# Tuning an antibody to a DUF7352 protein

The surface this antibody covers is a patch of short strands and loops, with aromatic rings and prolines set among a few lysines and a histidine. It belongs to a DUF7352 domain-containing protein from Riemerella anatipestifer. All structures and binding effects here are computed, and none is measured.

Target sequence: MNKVVYKYPLLVQGVQFVSLPKGAEILSVQEQHGIPCLWALVNPLAEKEDVRILTSSTGEVFNTKNLKYIGTYQLPGNGFVGHLFKYLD

Starting antibody Fv: VH: EVQLLESGGGLVQPGGSLRLTCATSGFTNNLYFLSWVRQAPGKGLEWVSSYSQAVGSTYYADSVKGRFTISRDNSKSTLSLHMNSLRAEDSALYFCAKLEMLPGPSDVFSSWGQGTLVTVSS VL: DIQMTQSPSTLSASVGDRVTITCRASQSIGYDLAWYQQKPGKAPKLLIYTAFELQSGVPSRFSGSGSGTEFTLTISSLQPDDFATYYCQHDDNMLLTFGQGTKVEIK

In silico complex, binder last:
């Protein structure tokens, strides 16, 4: 089974859904051209499913139940720092 | 939804200058590059330049580096291509296009204007 | 630089024919290939991205296949609306390259 690493661009917002191939393994969050992206190991031929993603800012109080930390990104210029989590439900 | 409307094309002499403008509207995020792609009469498509909406970085094809400048005025929702030292081989229909960041390995031209014609002739 | 070569340059076909267009990359590009359709006097239109993904609103008679260096656009049953020029495209880290085009003409 051949897998590849794909990028999945993210909006800078609190909650969003990202369409990923089933069985995707999220590897990290990294910026490309100033845009935060999820980088995932995927089978590009697999059926897609929605994954719910939370972005929390530094110092923000939020409910941590049923979340898995993915990583942290920093936007150039304005200094915004986003901490990404995946909902497990 | 996304609309791109080019203007500013015309007839110009070799060595001359011309400024193309693209009016942009209908964008809902910043996950794209605004781009110029040209097509000489009877020829294929050639990428010219791109501007990152997110961070303002600019990219140029080797054939136009040093002669063309791409810029974005967010307050007027316009993209510009300032062309200097024009040559006969720059004659083409110039399209304004959205290079969209999609999931996967690369970016694709998802929206196009109808083009503005530039003719460089003595 | 990565070069994209299309074949054939021109193709004559009849309505109802199965049409196959090939794009070859000078080195492996994985699945990083898009296909566009352009009619005379019109802007190009995105058909296929990621070698095989059909863009929303594109008829299902269009399909893409291939990976690495060899890619194919197929029209399963050619319609009058499909007489056009087709371009493949690759994005090598903001160096964008198009194939030279394949014109599909009425026989």
């Amino acid at each position: 089974m051949n897998k590849v690493v794909y990028k999945y661009p993210l909006l800078v917002q609190g909650v969003q859904f990202v369409s990923l191939p089933k069985g995707a393994e999220i590897l990290s969050v990294q910026e490309q051209h100033g845009i935060p992206c999820l980088w995932a190991l995927v089978n590009p031929l697999a059926e897609k499913e929605d994954v719910r993603i939370l972005t929390s800012s530094t110092g923000e109080v939020f409910n941590t139940k049923n979340l898995k930390y993915i990583g942290t990104y920093q936007l150039p210029g304005n200094g915004f720092v986003g901490h990404l989590f995946k909902y497990l439900d | 939804e996304v609309q791109l409307l080019e203007s500013g094309g015309g007839l110009v002499q070799p060595g001359g200058s011309l400024r193309l403008t693209c009016a942009t509207s209908g964008f809902t995020n910043n996950l794209y590059f605004l781009s110029w792609v040209r097509q000489a009469p009877g020829k294929g498509l050639e990428w010219v330049s791109s501007y990152s909406q997110a961070v303002g970085s600019t990219y140029y094809a080797d054939s136009v580096k040093g002669r063309f400048t791409i810029s974005r005025d967010n307050s007027k929702s316009t993209l510009s291509l300032h062309m200097n030292s024009l040559r006969a081989e720059d004659s083409a229909l110039y399209f304004c296009a959205k290079l969209e960041m999609l999931p996967g390995p690369s970016d694709v031209f998802s929206s196009w204007g109808q083009g503005t014609l530039v003719t460089v002739s003595s | 630089d990565i070069q994209m070569t299309q074949s054939p340059s021109t193709l004559s076909a009849s309505v109802g024919d199965r049409v196959t267009i090939t794009c070859r990359a000078s080195q492996s590009i994985g699945y990083d290939l898009a296909w566009y359709q352009q009619k005379p006097g019109k802007a190009p239109k995105l058909l296929i991205y990621t070698a095989f993904e059909l863009q929303s609103g594109v008829p299902s008679r269009f399909s893409g296949s291939g990976s690495g260096t060899e890619f194919t656009l197929t029209i399963s049953s050619l319609q009058p609306d499909d007489f056009a020029t087709y371009y493949c495209q690759h994005d090598d880290n903001m160096l964008l390259t198009f194939g030279q085009g394949t014109k599909v003409e009425i026989k």

HC and LC denote the antibody's heavy and light chains, each numbered sequentially. At the start, HC CDR3 lies along target Tyr6 to Pro9, the other HC loops cover target Leu11 and His33 to Ile35, and the LC reaches target Tyr6, Pro44, Leu45 and Lys48. Each design builds on the best so far, the working design.

## HC F33Y, L102E, P103I and D107S

The predicted affinity of this variant comes out far behind the starting antibody's. Originally, HC Phe33 rests on target His33, HC Pro103 meets target Tyr8, and HC Asp107 pairs with target Lys7. HC Leu102 only grazes the target. The variant has no reliable docked structure, so the cause is unclear and the start remains our working design.

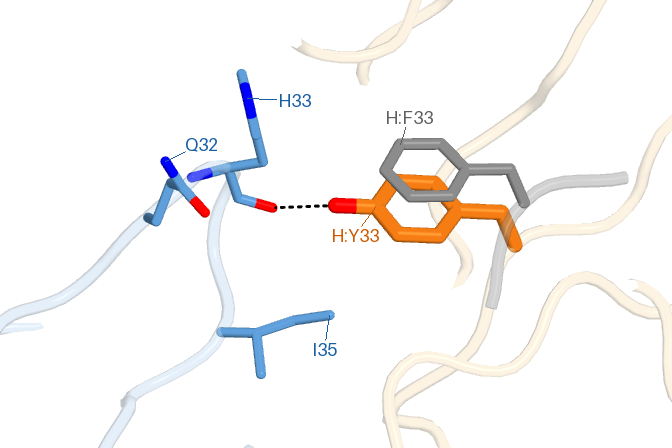
HC F33Y near target Gln32, His33 and Ile35, with the old side chain gray, the new one orange and target residues blue. Throughout, dashed lines are the polar contacts of just the one model drawn; a bond that most other predictions lack is treated as absent in the text.

## HC N30D, L31N, S57R and D107L

It seems from the prediction that these mutations favor binding, and all four carry forward. HC Leu31 lay against target Leu11 and Ile35. Asparagine keeps the Ile35 contact, and its amide hydrogen-bonds to the backbone of target Leu10, which may help anchor the loop.

HC Asp30, Arg57 and Leu107 make no lasting contacts, so the salt bridge to target Lys7 is evidently expendable here. Meanwhile, HC Met101 gains contacts with target Lys7 and Cys37.

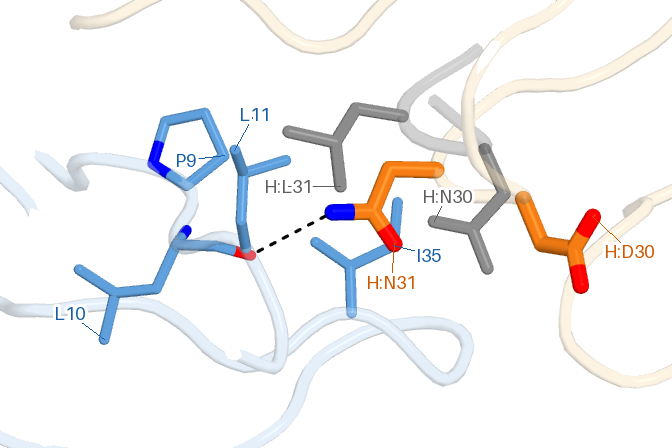
HC L31N and N30D beside target Pro9, Leu10, Leu11 and Ile35.

## HC F33H and G104S with LC E53D

For this trio, the model expects binding to fall sharply. HC Gly104 forms a backbone-to-backbone hydrogen bond with target Lys7, which serine loses, perhaps because a side chain fits poorly so close to the strand. HC His33 trades phenylalanine's packing for a hydrogen bond to the backbone of target His33. The shorter LC Asp53 loses the salt bridge to target Lys48. We keep the working design.

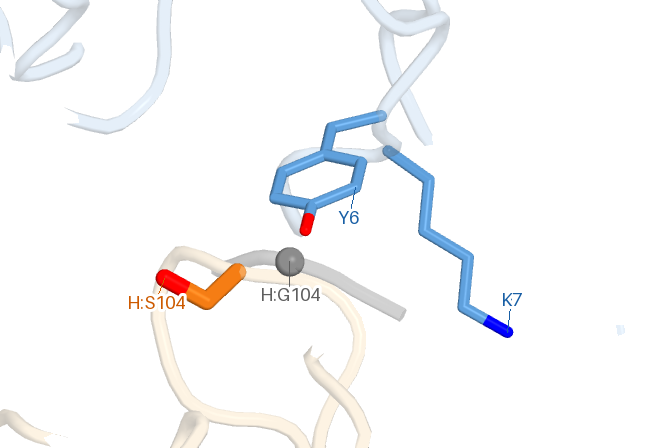
HC G104S next to target Tyr6 and Lys7.

## HC Y32S and Y59M with LC E53T

This combination is predicted to be unfavorable for binding and is dropped. HC Tyr32 brushed target Ile35, HC Tyr59 hydrogen-bonded to target His33, and LC Glu53 paired with target Lys48. None of the replacements holds a contact, and HC Asn31 also loses its backbone bond. The cost may be spread across these losses.

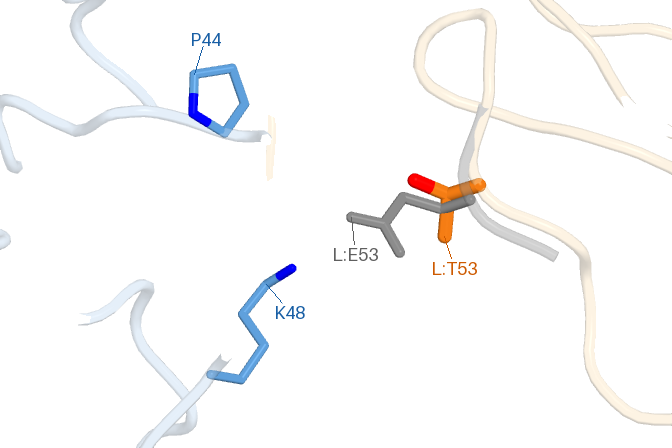
LC E53T with target Pro44 and Lys48.

## HC A54S, V55S and M101F with LC D32N

Carrying these mutations, the modelled complex appears less stable than the working design, which stays. HC Phe101 retains target Lys7, Pro9 and Ile35 but exchanges Cys37 for Gln32; a rigid ring may suit this spot less than flexible methionine. HC Ser54 gains a hydrogen bond to the backbone of target Gly34, while HC Ser55 largely gives up valine's packing on target His33 and Pro76. LC position 32 stays out of contact.

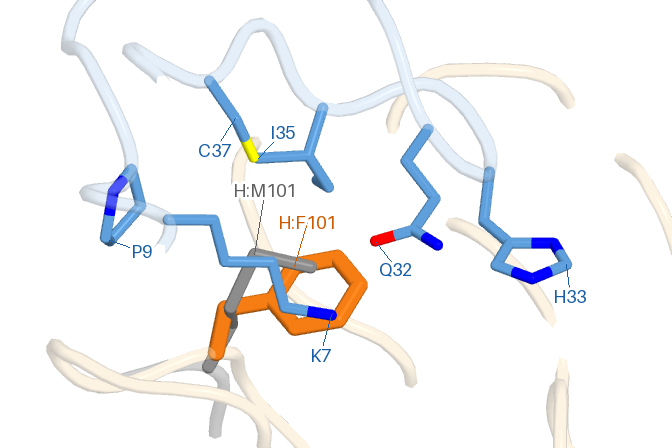
HC M101F among target Lys7, Pro9, Gln32, His33, Ile35 and Cys37.

## HC L102M with LC F52Q

In computed affinity, this pair comes out ahead, giving us a new working design. HC Met102 skims target Lys7 and Pro9 just as leucine did. LC Gln52 touches target Pro44 and Leu45 more lightly than phenylalanine. These contacts do not explain the gain.

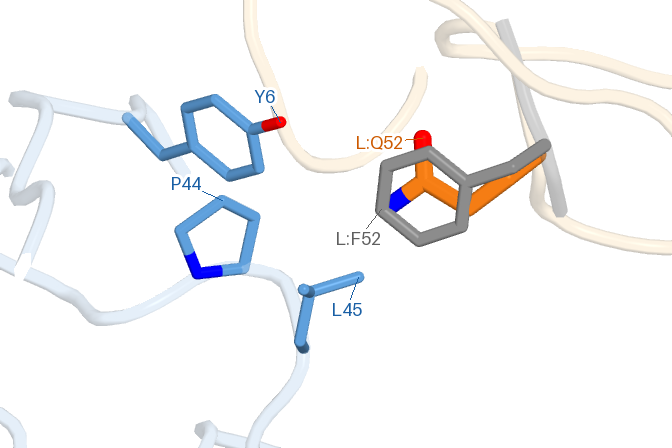
LC F52Q near target Tyr6, Pro44 and Leu45.

## HC N29Y and R57G

These two mutations seem inconsequential for predicted binding and are not kept. Where HC Asn29 only grazed target Leu11, tyrosine rests against it and hydrogen-bonds to target Gln13. However, HC Asn31 loses its bond to target Leu10, possibly cancelling the benefit. HC position 57 has no steady contact with either residue.

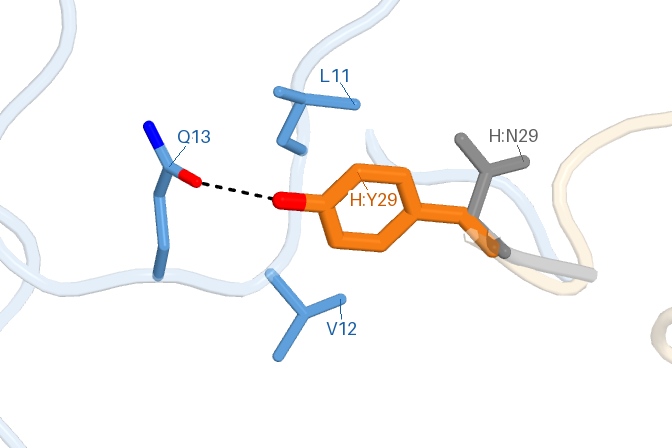
HC N29Y alongside target Leu11, Val12 and Gln13.

## HC P105M with LC T50W and E53A

Here the model expects binding to drop steeply, so the working design stands. HC Pro105 and LC Thr50 both sit against target Tyr6. Larger replacements could crowd that ring, and LC Ala53 cannot form a salt bridge with target Lys48. With no dependable model of the complex, this remains conjecture.

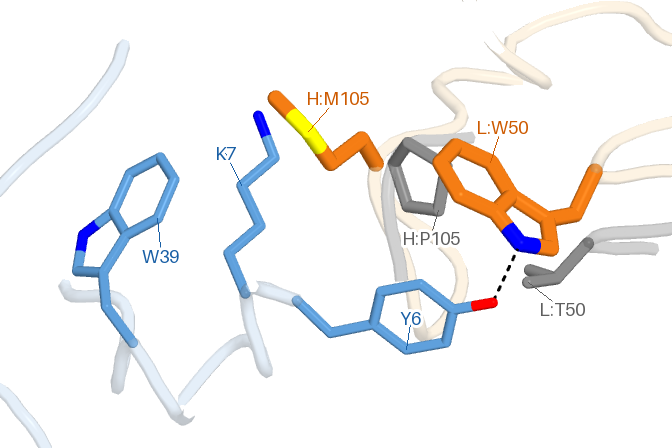
HC P105M and LC T50W with target Tyr6, Lys7 and Trp39.

## LC E53D, D92K and L95R

This set is computed to be about neutral for binding and is left behind. Aspartate, one carbon shorter than glutamate, reduces the LC position 53 salt bridge to a faint touch on target Lys48. LC positions 92 and 95 make no steady contacts before or after. The bridge therefore looks optional, and E53D is unlikely to explain the earlier large drop by itself.

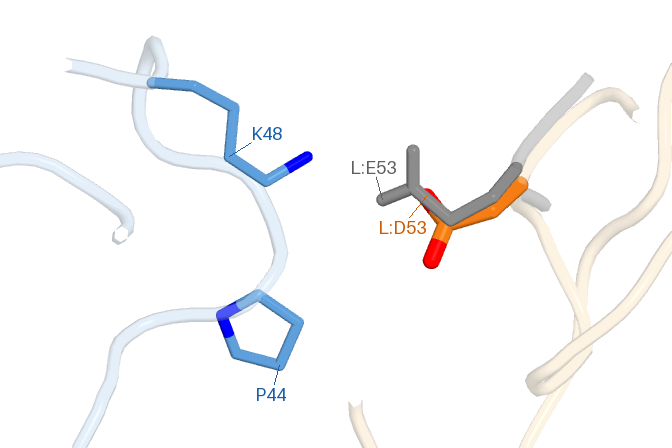
LC E53D near target Pro44 and Lys48.

## HC F33P and G104H

With this pair, the predicted complex appears far less stable, and we discard it. Proline removes the aromatic ring that meets target His33, while histidine adds bulk where glycine bonds to the backbone of target Lys7. Either could be disruptive, but no trustworthy binding geometry emerges to tell us which.

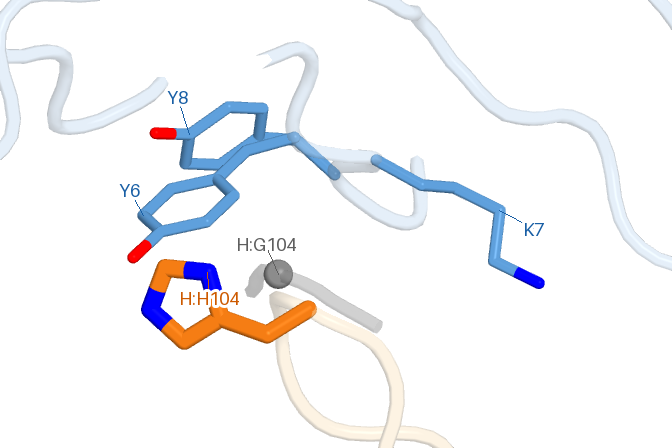
HC G104H beside target Tyr6, Lys7 and Tyr8.

## HC Y59T with LC Y31R

The variant's predicted affinity comes out roughly even, leaving the working design in place. HC Tyr59 by now only brushes target His33, and threonine loses that touch. LC Tyr31 lies against target Tyr6 and Pro44, whereas arginine makes glancing contact with these and target Val4. Neither tyrosine seems essential in this setting.

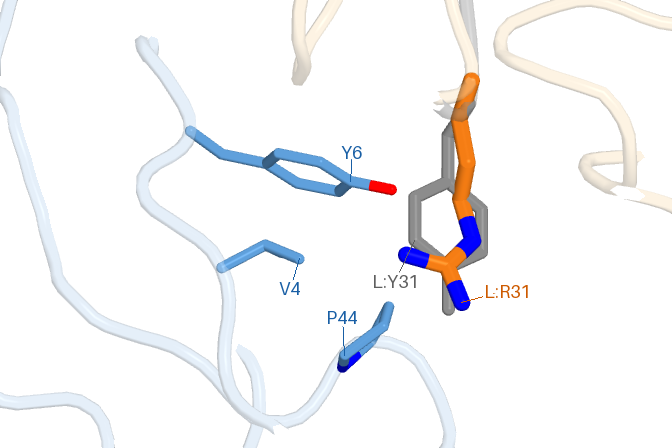
LC Y31R with target Val4, Tyr6 and Pro44.

## HC D30N, N31L and L107I with LC Q52F

In the model, these mutations seem unfavorable to binding, and none is retained. Three restore starting residues. HC Leu31 regains target Leu11 but gives up the bond to target Leu10, and LC Phe52 settles back onto target Pro44 and Leu45. HC Asn30 makes no steady contact, HC Ile107 just grazes target Lys7, and HC Met101 loses target Cys37. Restoring hydrophobic packing does not guarantee a gain.

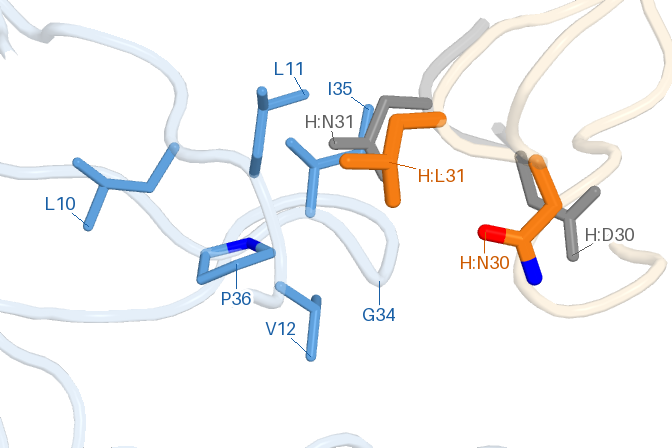
HC N31L and D30N near target Leu10, Leu11, Val12, Gly34, Ile35 and Pro36.

## HC A54S, Y59W and G104A with LC Y31M

For these four, the model expects a large fall in binding, so we move on without them. HC Ala104 preserves the backbone bond to target Lys7 and now contacts target Tyr6. That ring loses HC Pro105 and LC Thr50, and LC Met31 scarcely reaches it. Even an added methyl group may upset this close fit, though it is not tested alone. HC Ser54 again bonds to target Gly34, and HC Trp59 only skims target His33.

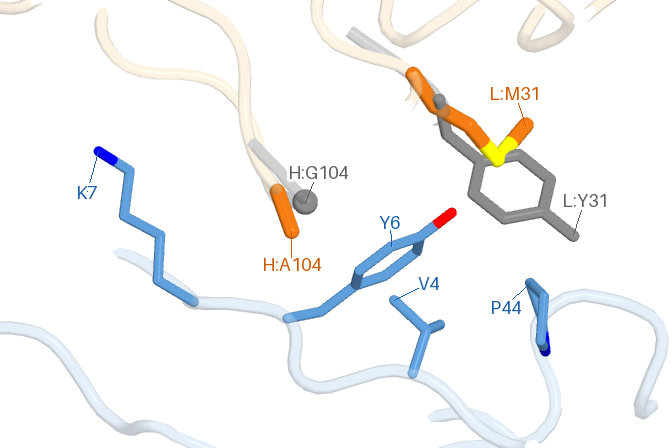
HC G104A and LC Y31M with target Val4, Tyr6, Lys7 and Pro44.

## HC N31T, F33Y and P103I with LC Y31L

This group is predicted to be strongly unfavorable for binding and is set aside. It alters residues contacting target Leu10, Ile35, His33, Tyr8, Tyr6 and Pro44, and yields no credible docked structure. F33Y and P103I also appeared together in the first design, casting suspicion on both. Proline restricts the backbone, so replacing it may loosen HC CDR3.

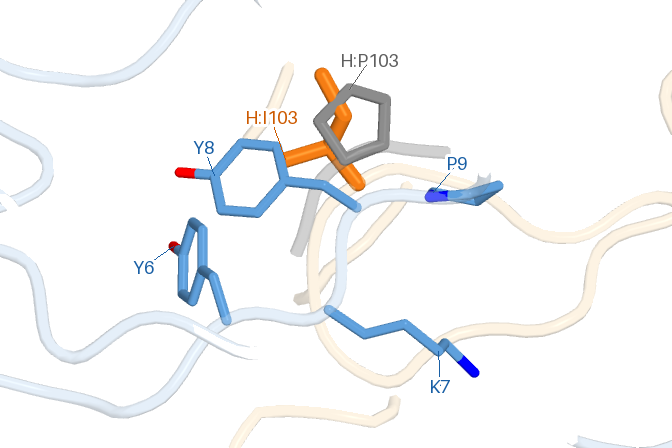
HC P103I alongside target Tyr6, Lys7, Tyr8 and Pro9.

## HC N31Y and S52N with LC L95R

Carrying these mutations, the complex appears more stable in the prediction, and all three are kept. HC Tyr31 gives up asparagine's bond to target Leu10 but spreads across target Val12, Ile35, Pro36 and Leu75, a hydrophobic patch suited to a broad ring. HC Asn52 hydrogen-bonds to the backbone of target His33, which serine hardly reached. LC Arg95 has no steady contact and appeared earlier in a neutral set, so the HC pair is the likelier source of the gain.

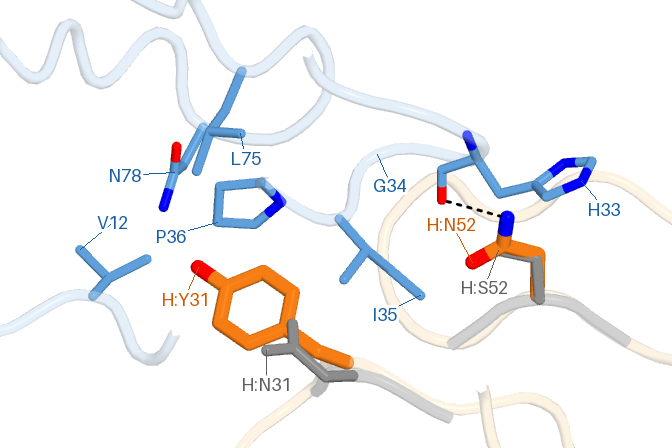
HC N31Y and S52N among target Val12, His33, Gly34, Ile35, Pro36, Leu75 and Asn78.

## What this target wants

That last design is the best overall, with a confidently modelled interface and predicted binding far better than the start. It carries HC N30D, L31Y, S52N, S57R, L102M and D107L, plus LC F52Q and L95R.

Final sequence: VH: EVQLLESGGGLVQPGGSLRLTCATSGFTNDYYFLSWVRQAPGKGLEWVSSYNQAVGRTYYADSVKGRFTISRDNSKSTLSLHMNSLRAEDSALYFCAKLEMMPGPSLVFSSWGQGTLVTVSS VL: DIQMTQSPSTLSASVGDRVTITCRASQSIGYDLAWYQQKPGKAPKLLIYTAQELQSGVPSRFSGSGSGTEFTLTISSLQPDDFATYYCQHDDNMRLTFGQGTKVEIK

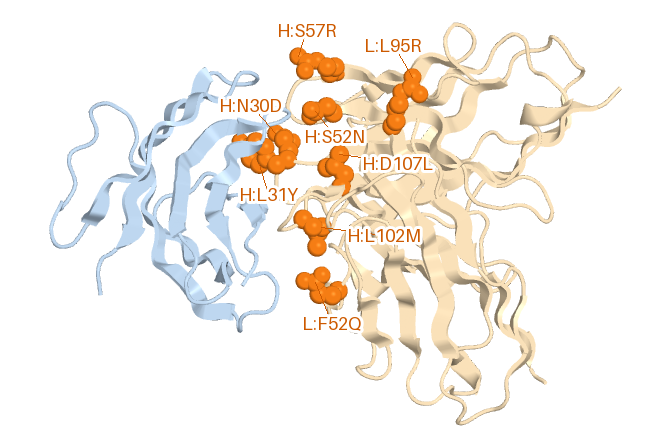
The final complex, with the target pale blue, the binder pale orange and side chains that differ from the start as orange spheres.

The predictions favor a close fit along the target's Tyr6 to Pro9 strand. HC Gly104 supplies the backbone bond to target Lys7, flanked by HC Pro103 on target Tyr8 and HC Pro105 on target Tyr6, a ring also met by compact LC Thr50. Flexible, hydrophobic HC Met101 bridges this strand and target Gln32, Ile35 and Cys37.

Nearby, they favor phenylalanine at HC 33 against target His33, an amide at HC 52 for that histidine's backbone, and a broad aromatic at HC 31 over the hydrophobic patch. Small nonpolar residues at HC 54 and 55 cover target Gly34 and Pro76. Salt bridges to the target's lysines seem to matter less.

Although mutations were only tested in groups, the predictions argue against adding a side chain at HC 104, crowding target Tyr6, or replacing HC Phe33 or the flanking prolines: every design that tried any of these fared far worse.